# Fitting a nanobody to the aromatic loops of a bacterial dehydratase

A site made largely of loops and rich in phenylalanine poses a problem of fit: a binder must cover irregular, oily surfaces without stranding the polar backbone between them. The target here is 3-hydroxyacyl-ACP dehydratase from Acinetobacter, and the binder is a 118-residue nanobody. All structures and effects described come from computation, and none has been measured in the laboratory.

Target sequence: MGQFIPMAQCVAQEADKLQFKAKVNKELLAFEGHFPEFAVFPGVAQIAMVQQIISQYFASLGVIQRIEQLRFQNFILPDQEIFIVLEQTEQSMNFKLTNAAQDVVASGRLFFKDEQPKDQQS

Starting nanobody: QVQLVESGGGLVQAGGSLRLSCAASGSIDSIDVMGWYRQAPGKERELVAAINRSGTQTYYADSVKGRFTISRDNAKNTVYLQMNSLKPEDTAVYYCAALKLLTGVSYWGQGTQVTVSS

Predicted starting complex, target first:
């Protein structure tokens, strides 16, 4: 089956925190057209997975409009397992991707449609 | 733009060692992964080793595991490939590469020749 990104499976739910896992199978279309012989799961595919989860579990938030503090610290190779943690805050949502060894792969702070700012003087 | 300059190639007898260096300059703040590729005559270019920005994650092709070590010195913006127990099959042009993980954009050096004599 030709999938662009994997389906993430919810593995933990807490009040403001959800955790997901997925395996980035080597057959995923997100690996096609990538660098010669260096198949890494690209950051744009990781963000697409995060958006897919948000559309399913936080549908009222809509589409990610802006990401702050976006960092990519470790690369993901084909057939590796990744974990995604989403943590909702008052004004934004934090995401973090880790590998099976719990190393941080990517992280950032997500913002959605224009929020009403509580502090208009800042 | 990112510029990559390789050095350290040369002629070495089988069983010997060489250390390749790749100095990066330019807009390097967005580079997440650096690595080494090689291309032997008549063969396709292949990934040999890769290392992330912090130096905490590495990758090695099966053909070089246990013989080659990738490392980096972030103060010098330089990545190294220590090649031990060299074999004639390691003869190739070695290219340094740098990668932005978000977009997949890559940068390449011009290569350095490694020749391993039998």
């Amino acid at each position: 089956m030709g999938q662009f990104i994997p389906m993430a499976q919810c593995v933990a739910q807490e009040a403001d925190k959800l955790q997901f896992k997925a395996k980035v199978n080597k057959e995923l279309l997100a690996f096609e057209g990538h660098f010669p012989e260096f198949a890494v799961f690209p950051g744009v595919a990781q963000i697409a997975m995060v958006q897919q989860i948000i559309s399913q579990y936080f549908a009222s938030l809509g589409v990610i409009q802006r990401i702050e503090q976006l960092r990519f610290q470790n690369f993901i190779l084909p057939d590796q397992e990744i974990f995604i943690v989403l943590e909702q805050t008052e004004q934004s949502m934090n995401f973090k991707l880790t590998n099976a060894a719990q190393d941080v792969v990517a992280s950032g702070r997500l913002f959605f449609k224009d929020e009403q700012p509580k502090d208009q003087q800042s | 733009q990112v510029q990559l300059v390789e050095s350290g190639g040369g002629l070495v007898q089988a069983g010997g060692s060489l250390r390749l260096s790749c100095a990066a300059s330019g807009s390097i703040d967005s580079i997440d992964v650096m690595g080494w590729y090689r291309q032997a005559p008549g063969k396709e270019r292949e990934l040999v080793a890769a290392i992330n920005r912090s130096g905490t994650q590495t990758y090695y092709a099966d053909s070089v595991k246990g013989r080659f070590t990738i490392s980096r010195d972030n103060a010098k913006n330089t990545v190294y490939l220590q090649m031990n127990s060299l074999k004639p099959e390691d003869t190739a042009v070695y290219y340094c590469a740098a990668l932005k993980l978000l977009t997949g954009v890559s940068y390449w050096g011009q290569g350095t020749q490694v020749t391993v004599s039998s």

Numbering runs sequentially along each chain, not by an antibody scheme. Substituted residues belong to the binder, and those they touch belong to the target. Each step is made on, and compared with, the best design so far, called the incumbent.

## 1. V33F/L102Y

V33 in CDR1 rests on F75. L102 in CDR3 contacts G43, V44, L70 and F72, with a backbone hydrogen bond to V44. The pair is predicted to diminish binding sharply. Both rings keep the old packing partners, and Y102 reaches I47, but the V44 bond disappears, as does binder L101's contact with F75. Added bulk may displace CDR3, though neither substitution can be blamed alone.

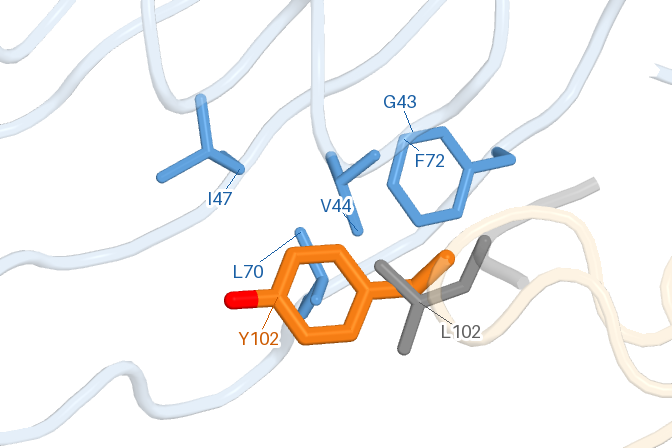
L102Y beside target G43, V44, I47, L70 and F72, with the old side chain gray, the new one orange and target residues blue. Here and below, any dashes link polar atoms that lie close in one sampled model; the text follows the consensus of the predictions, so the two can differ.

## 2. V33W

Tryptophan alone replaces the valine against F75. The calculation strongly disfavors it and yields no reliable binding pose. The indole is probably too large for this space.

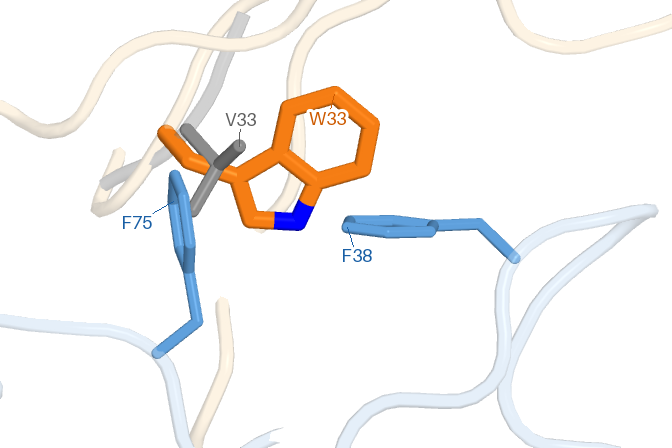
V33W with target F38 and F75.

## 3. Q57I

Q57 in CDR2 lies against N74 and F75 and hydrogen-bonds to the F75 backbone. This variant is predicted to bind far more weakly. Isoleucine keeps both neighbors and reaches target D103, but cannot make the hydrogen bond, which likely matters more than extra nonpolar surface. Binder Y37 also loses its bond to the P36 backbone.

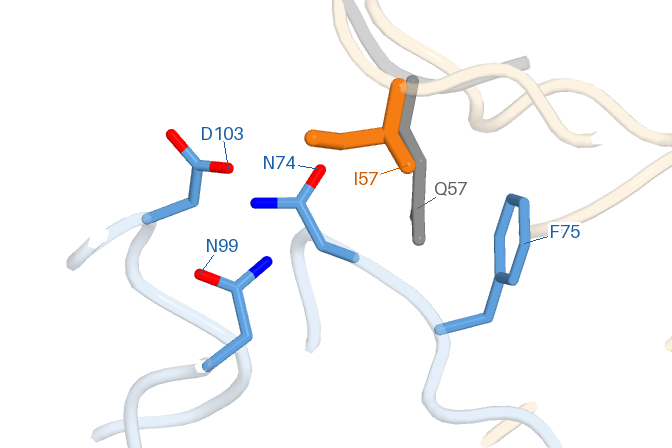
Q57I with target N74, F75, N99 and D103.

## 4. I51Y/L101F

I51 in CDR2 only grazes F75, while L101 in CDR3 contacts V40, F72 and F75 and bonds to G43 through its backbone. Together the substitutions are expected to reduce affinity greatly. No trustworthy pose emerges, so crowding by either ring is only a guess.

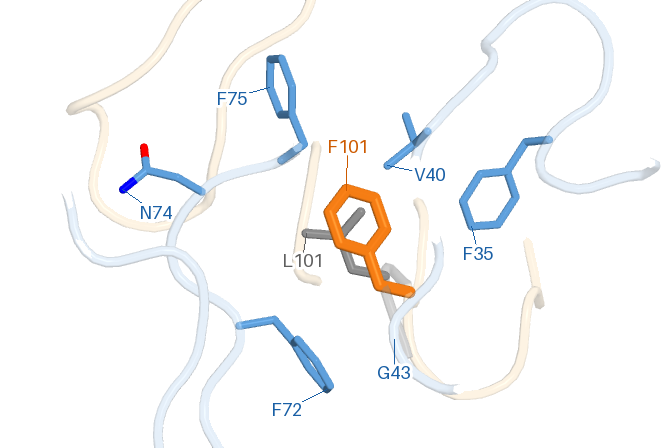
L101F among target F35, V40, G43, F72, N74 and F75.

## 5. L102E

Glutamate replaces the leucine that covers G43, V44, L70 and F72. The change is predicted to be deleterious. E102 retains L70, F72 and the backbone bond to V44, but no longer packs against G43 or V44, and binder Y37 loses its P36 bond. A carboxylate presumably pays to shed water in this nonpolar patch.

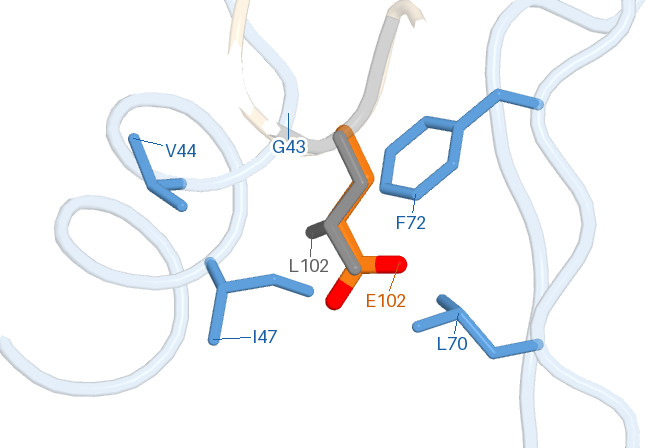
L102E with target G43, V44, I47, L70 and F72.

## 6. D32R/A50N

D32 in CDR1 brushes F72, and A50 in CDR2 sits against F38. The calculation disfavors the pair heavily, and the complex cannot be placed with confidence. Arginine might be repelled by target R71, or asparagine might be too large and polar beside F38; the two effects are not separated.

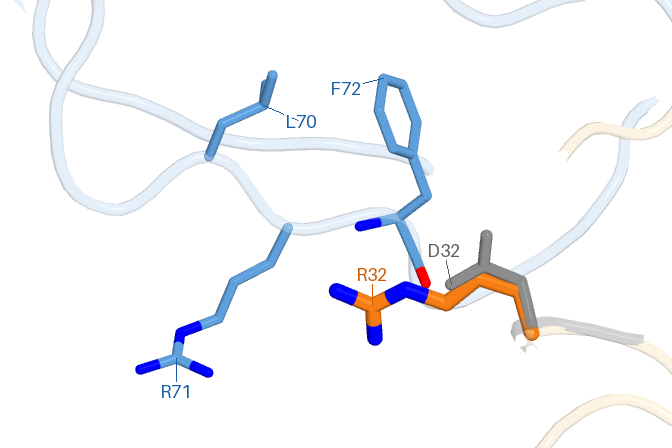
D32R near target L70, R71 and F72, with the variant laid onto the incumbent's pose.

## 7. L99P/L102H

L99 in CDR3 contacts F35 and F38, and L102 occupies the patch between V44 and F72. Predicted binding falls steeply, again with no dependable pose. Proline could distort the loop, and histidine could be too polar for the patch.

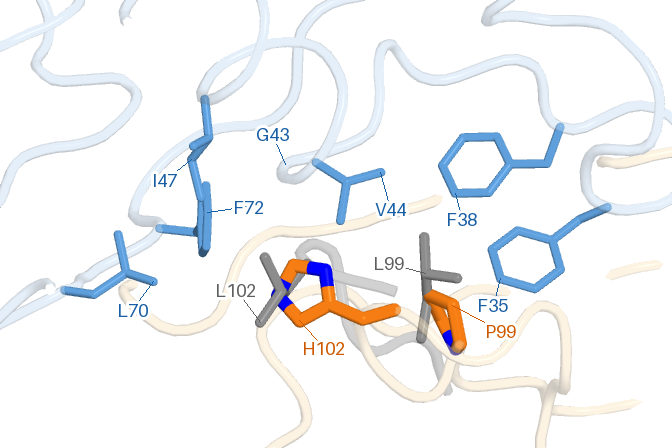
L99P/L102H with target F35, F38, G43, V44, I47, L70 and F72, the variant laid onto the incumbent's pose.

## 8. V33P

Proline takes the place of the valine touching F75. The variant is predicted to bind more weakly. P33 touches both F38 and F75, but contacts shift elsewhere: among the losses are binder Y37's bond to P36, L47's contact with F38 and L99's with F35. The constrained backbone may alter how the nanobody sits.

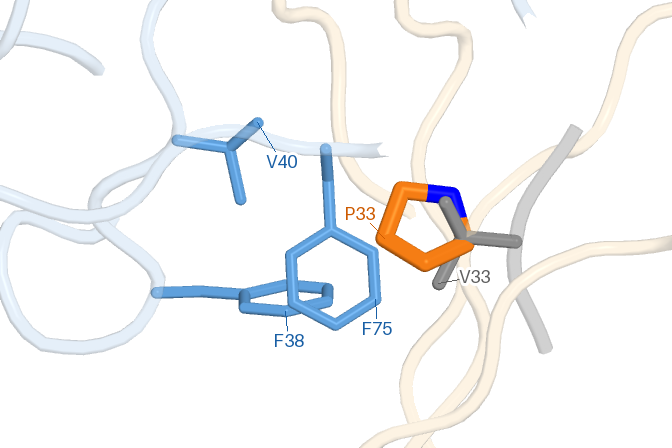
V33P with target F38, V40 and F75.

## 9. L99P

The leucine against F35 and F38 becomes proline, this time alone. Affinity is expected to drop substantially. P99 touches F38 and V40 but leaves F35, and binder Y37's hydrogen bond moves from P36 to the E37 backbone. This substitution could by itself account for a loss like that in step 7, perhaps by uncovering F35 or bending CDR3.

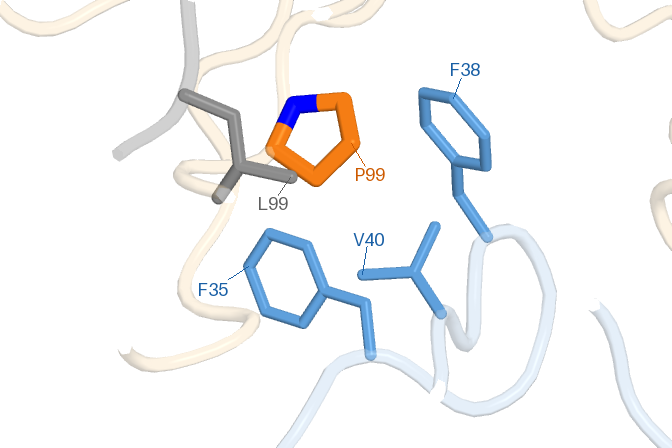
L99P with target F35, F38 and V40.

## 10. V33I

The valine on F75 gains one carbon. This is predicted to boost binding, and V33I is carried forward in the new incumbent. I33 spans F38 and F75, and binder D32 settles against F72. The gain comes despite binder L101 leaving F75 and binder R53 approaching the like-charged target R71. A modest aliphatic extension seems to fill the space without tryptophan's bulk or proline's constraint.

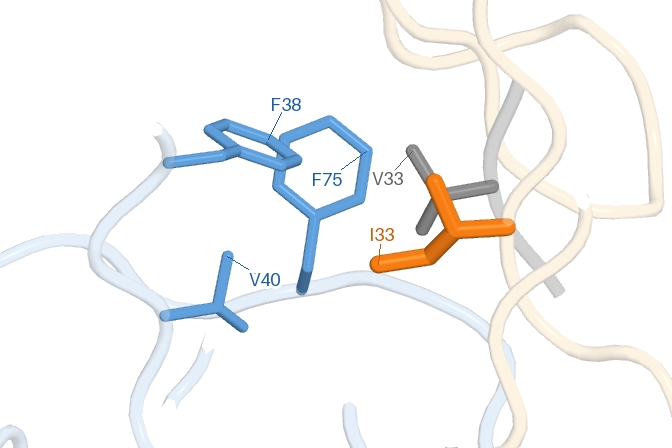
V33I with target F38, V40 and F75.

## 11. I33N/L99I

I33 lies on F38 and F75, and L99 on F35 and F38. The pair is predicted to be highly deleterious, and no convincing pose is found. An amide between aromatic rings is a plausible cause, but so is the altered branching at 99.

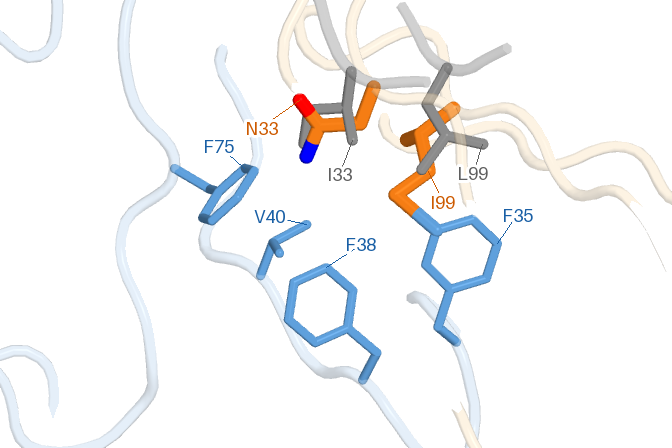
I33N/L99I with target F35, F38, V40 and F75.

## 12. L99F/L101M

L99 contacts F35 and F38. L101 now touches F35, V40, P42 and F72 and keeps its backbone bond to G43. The calculation favors the pair, which joins V33I in the incumbent. F99 contacts only F35, while M101 preserves all of the leucine's partners. Binder I33 leaves F38, and like charges move apart: binder E44 from target E37, and binder R53 from target R71. Aromatic packing, methionine's flexibility and reduced repulsion may each contribute, but neither substitution is tested alone.

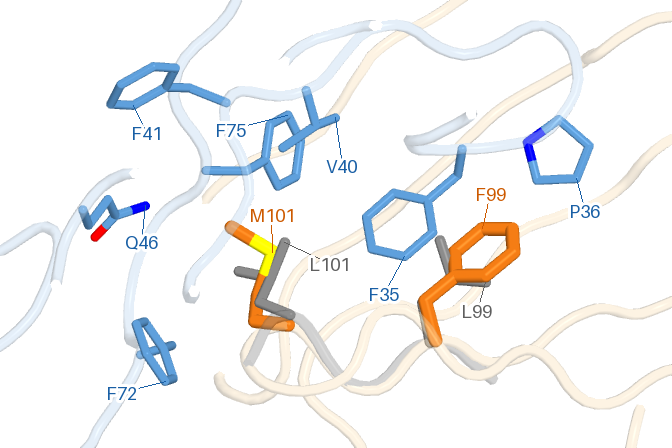
L99F/L101M with target F35, P36, V40, F41, Q46, F72 and F75.

## 13. Q57R/Y59I

Q57 contacts N74 and F75 and bonds to the F75 backbone, while Y59, also in CDR2, covers F38, F75 and L77. The variant is predicted to bind much more weakly. R57 keeps only its packing on F75, and I59 falls short of L77. The missing hydrogen bond echoes step 3, although the smaller residue at 59 may share responsibility.

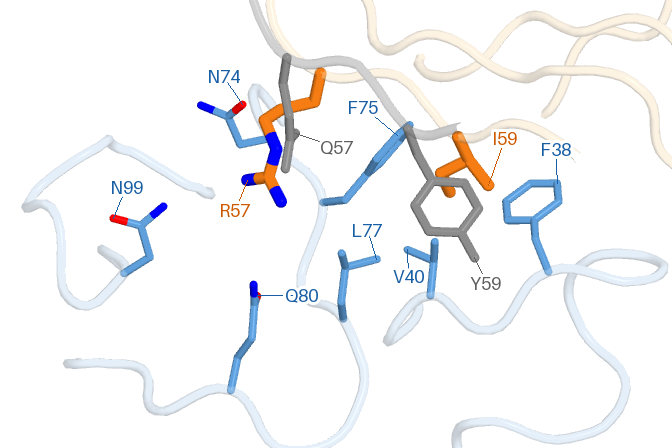
Q57R/Y59I with target F38, V40, N74, F75, L77, Q80 and N99.

## 14. I51L

The isoleucine that skims F75 becomes its isomer. The change is predicted to be neutral, and the incumbent keeps I51. Leucine makes equally marginal contact, so the target probably has little means of telling them apart.

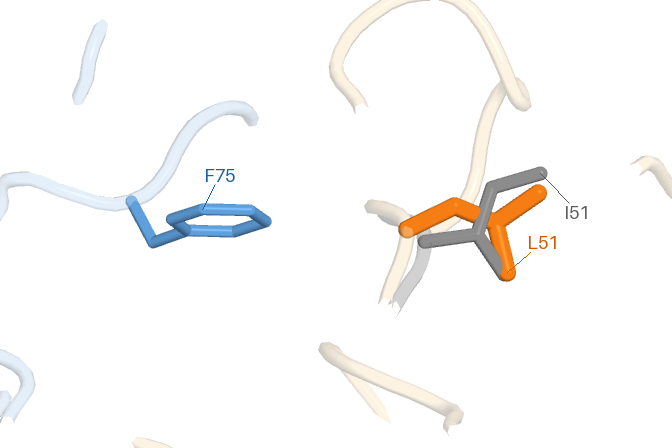
I51L with target F75.

## 15. Y59P/L102Q

Y59 covers F38, F75 and L77, and the incumbent's L102 rests on L70 and F72. These substitutions are expected to reduce affinity severely. P59 loses L77 and Q102 loses F72, and a new hydrogen bond from binder T56 to N74 does not compensate. Less nonpolar coverage at either position could be responsible, as could proline's effect on the backbone.

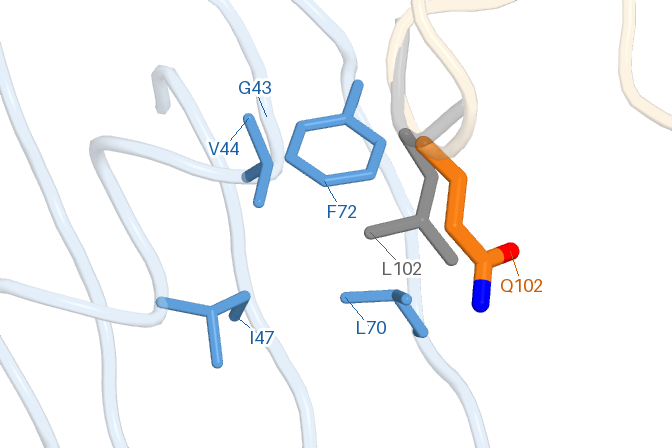
L102Q with target G43, V44, I47, L70 and F72.

## 16. Y59I/M101T

Y59 reaches across F38, F75 and L77, while M101 lies among F35, V40, P42 and F72 and bonds to G43. The calculation strongly disfavors the combination. I59 again misses L77, and T101 keeps only F72 and the backbone bond. Binder L102 regains its bond to V44, which suggests that backbone pairing cannot make up for the lost side-chain packing.

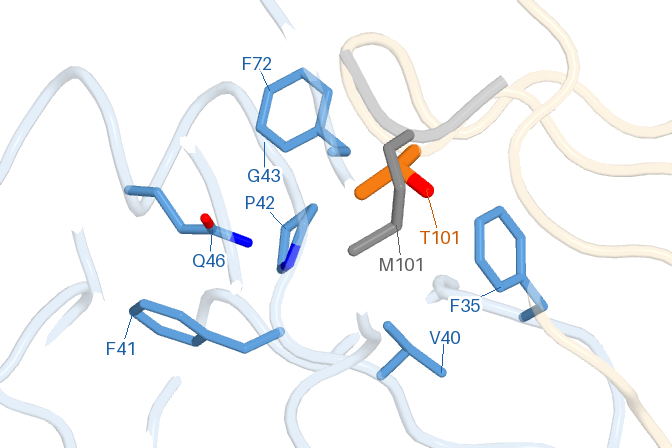
M101T with target F35, V40, F41, P42, G43, Q46 and F72.

## 17. N52M/F99Y

N52 in CDR2 touches F75 and hydrogen-bonds to N74 and the Q73 backbone, while F99 lies against F35. The pair is predicted to diminish binding greatly. M52 spreads over F72, Q73, N74 and F75 but makes no hydrogen bonds, and Y99 stays on F35. The lost bonds are the likelier cause, though the added hydroxyl cannot be cleared.

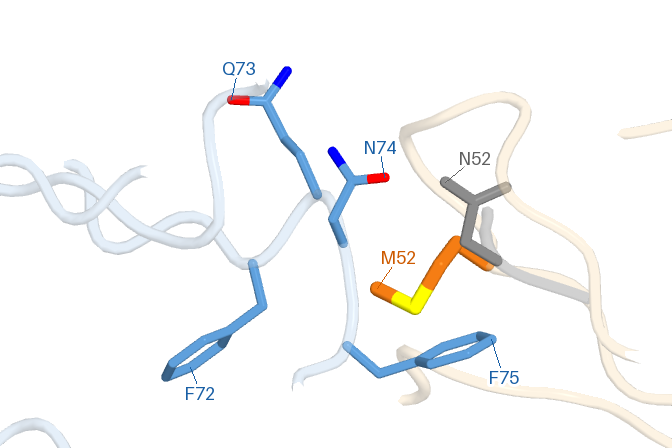
N52M with target F72, Q73, N74 and F75.

## The resulting design and what the site favors

The best design is V33I/L99F/L101M. It has a confidently modelled interface and is predicted to bind far more tightly than the starting nanobody.

Final nanobody: QVQLVESGGGLVQAGGSLRLSCAASGSIDSIDIMGWYRQAPGKERELVAAINRSGTQTYYADSVKGRFTISRDNAKNTVYLQMNSLKPEDTAVYYCAAFKMLTGVSYWGQGTQVTVSS

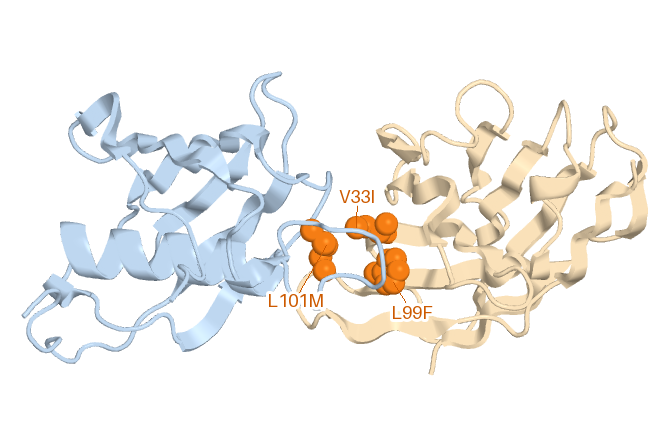
The whole final complex, with the target pale blue, the binder pale orange and the side chains that differ from the start as orange spheres.

The predictions favor closely fitted nonpolar side chains over the target's phenylalanines. Binder position 33 prefers isoleucine, which ends up against V40 and F75. In CDR3, phenylalanine at 99 and methionine at 101 are favored as a pair, covering F35, V40, P42 and F72 while the backbone bonds to G43. Leucine at 102 suits L70 and F72. Tyrosine at 59 reaches L77, which its smaller replacements miss, although these appear only in pairs.

Along target Q73 to F75, the predictions favor keeping the hydrogen-bonding amides of binder N52 and Q57, with the more direct evidence for Q57. Binder L47 and A50 cover F38, and Y37 and W108 meet P36, though none is varied alone. Position 51 is peripheral and accepts leucine.

The calculations argue against tryptophan at 33, proline at 33 or 99, negative charge at 102, and trading the CDR2 hydrogen bonds for more nonpolar contact.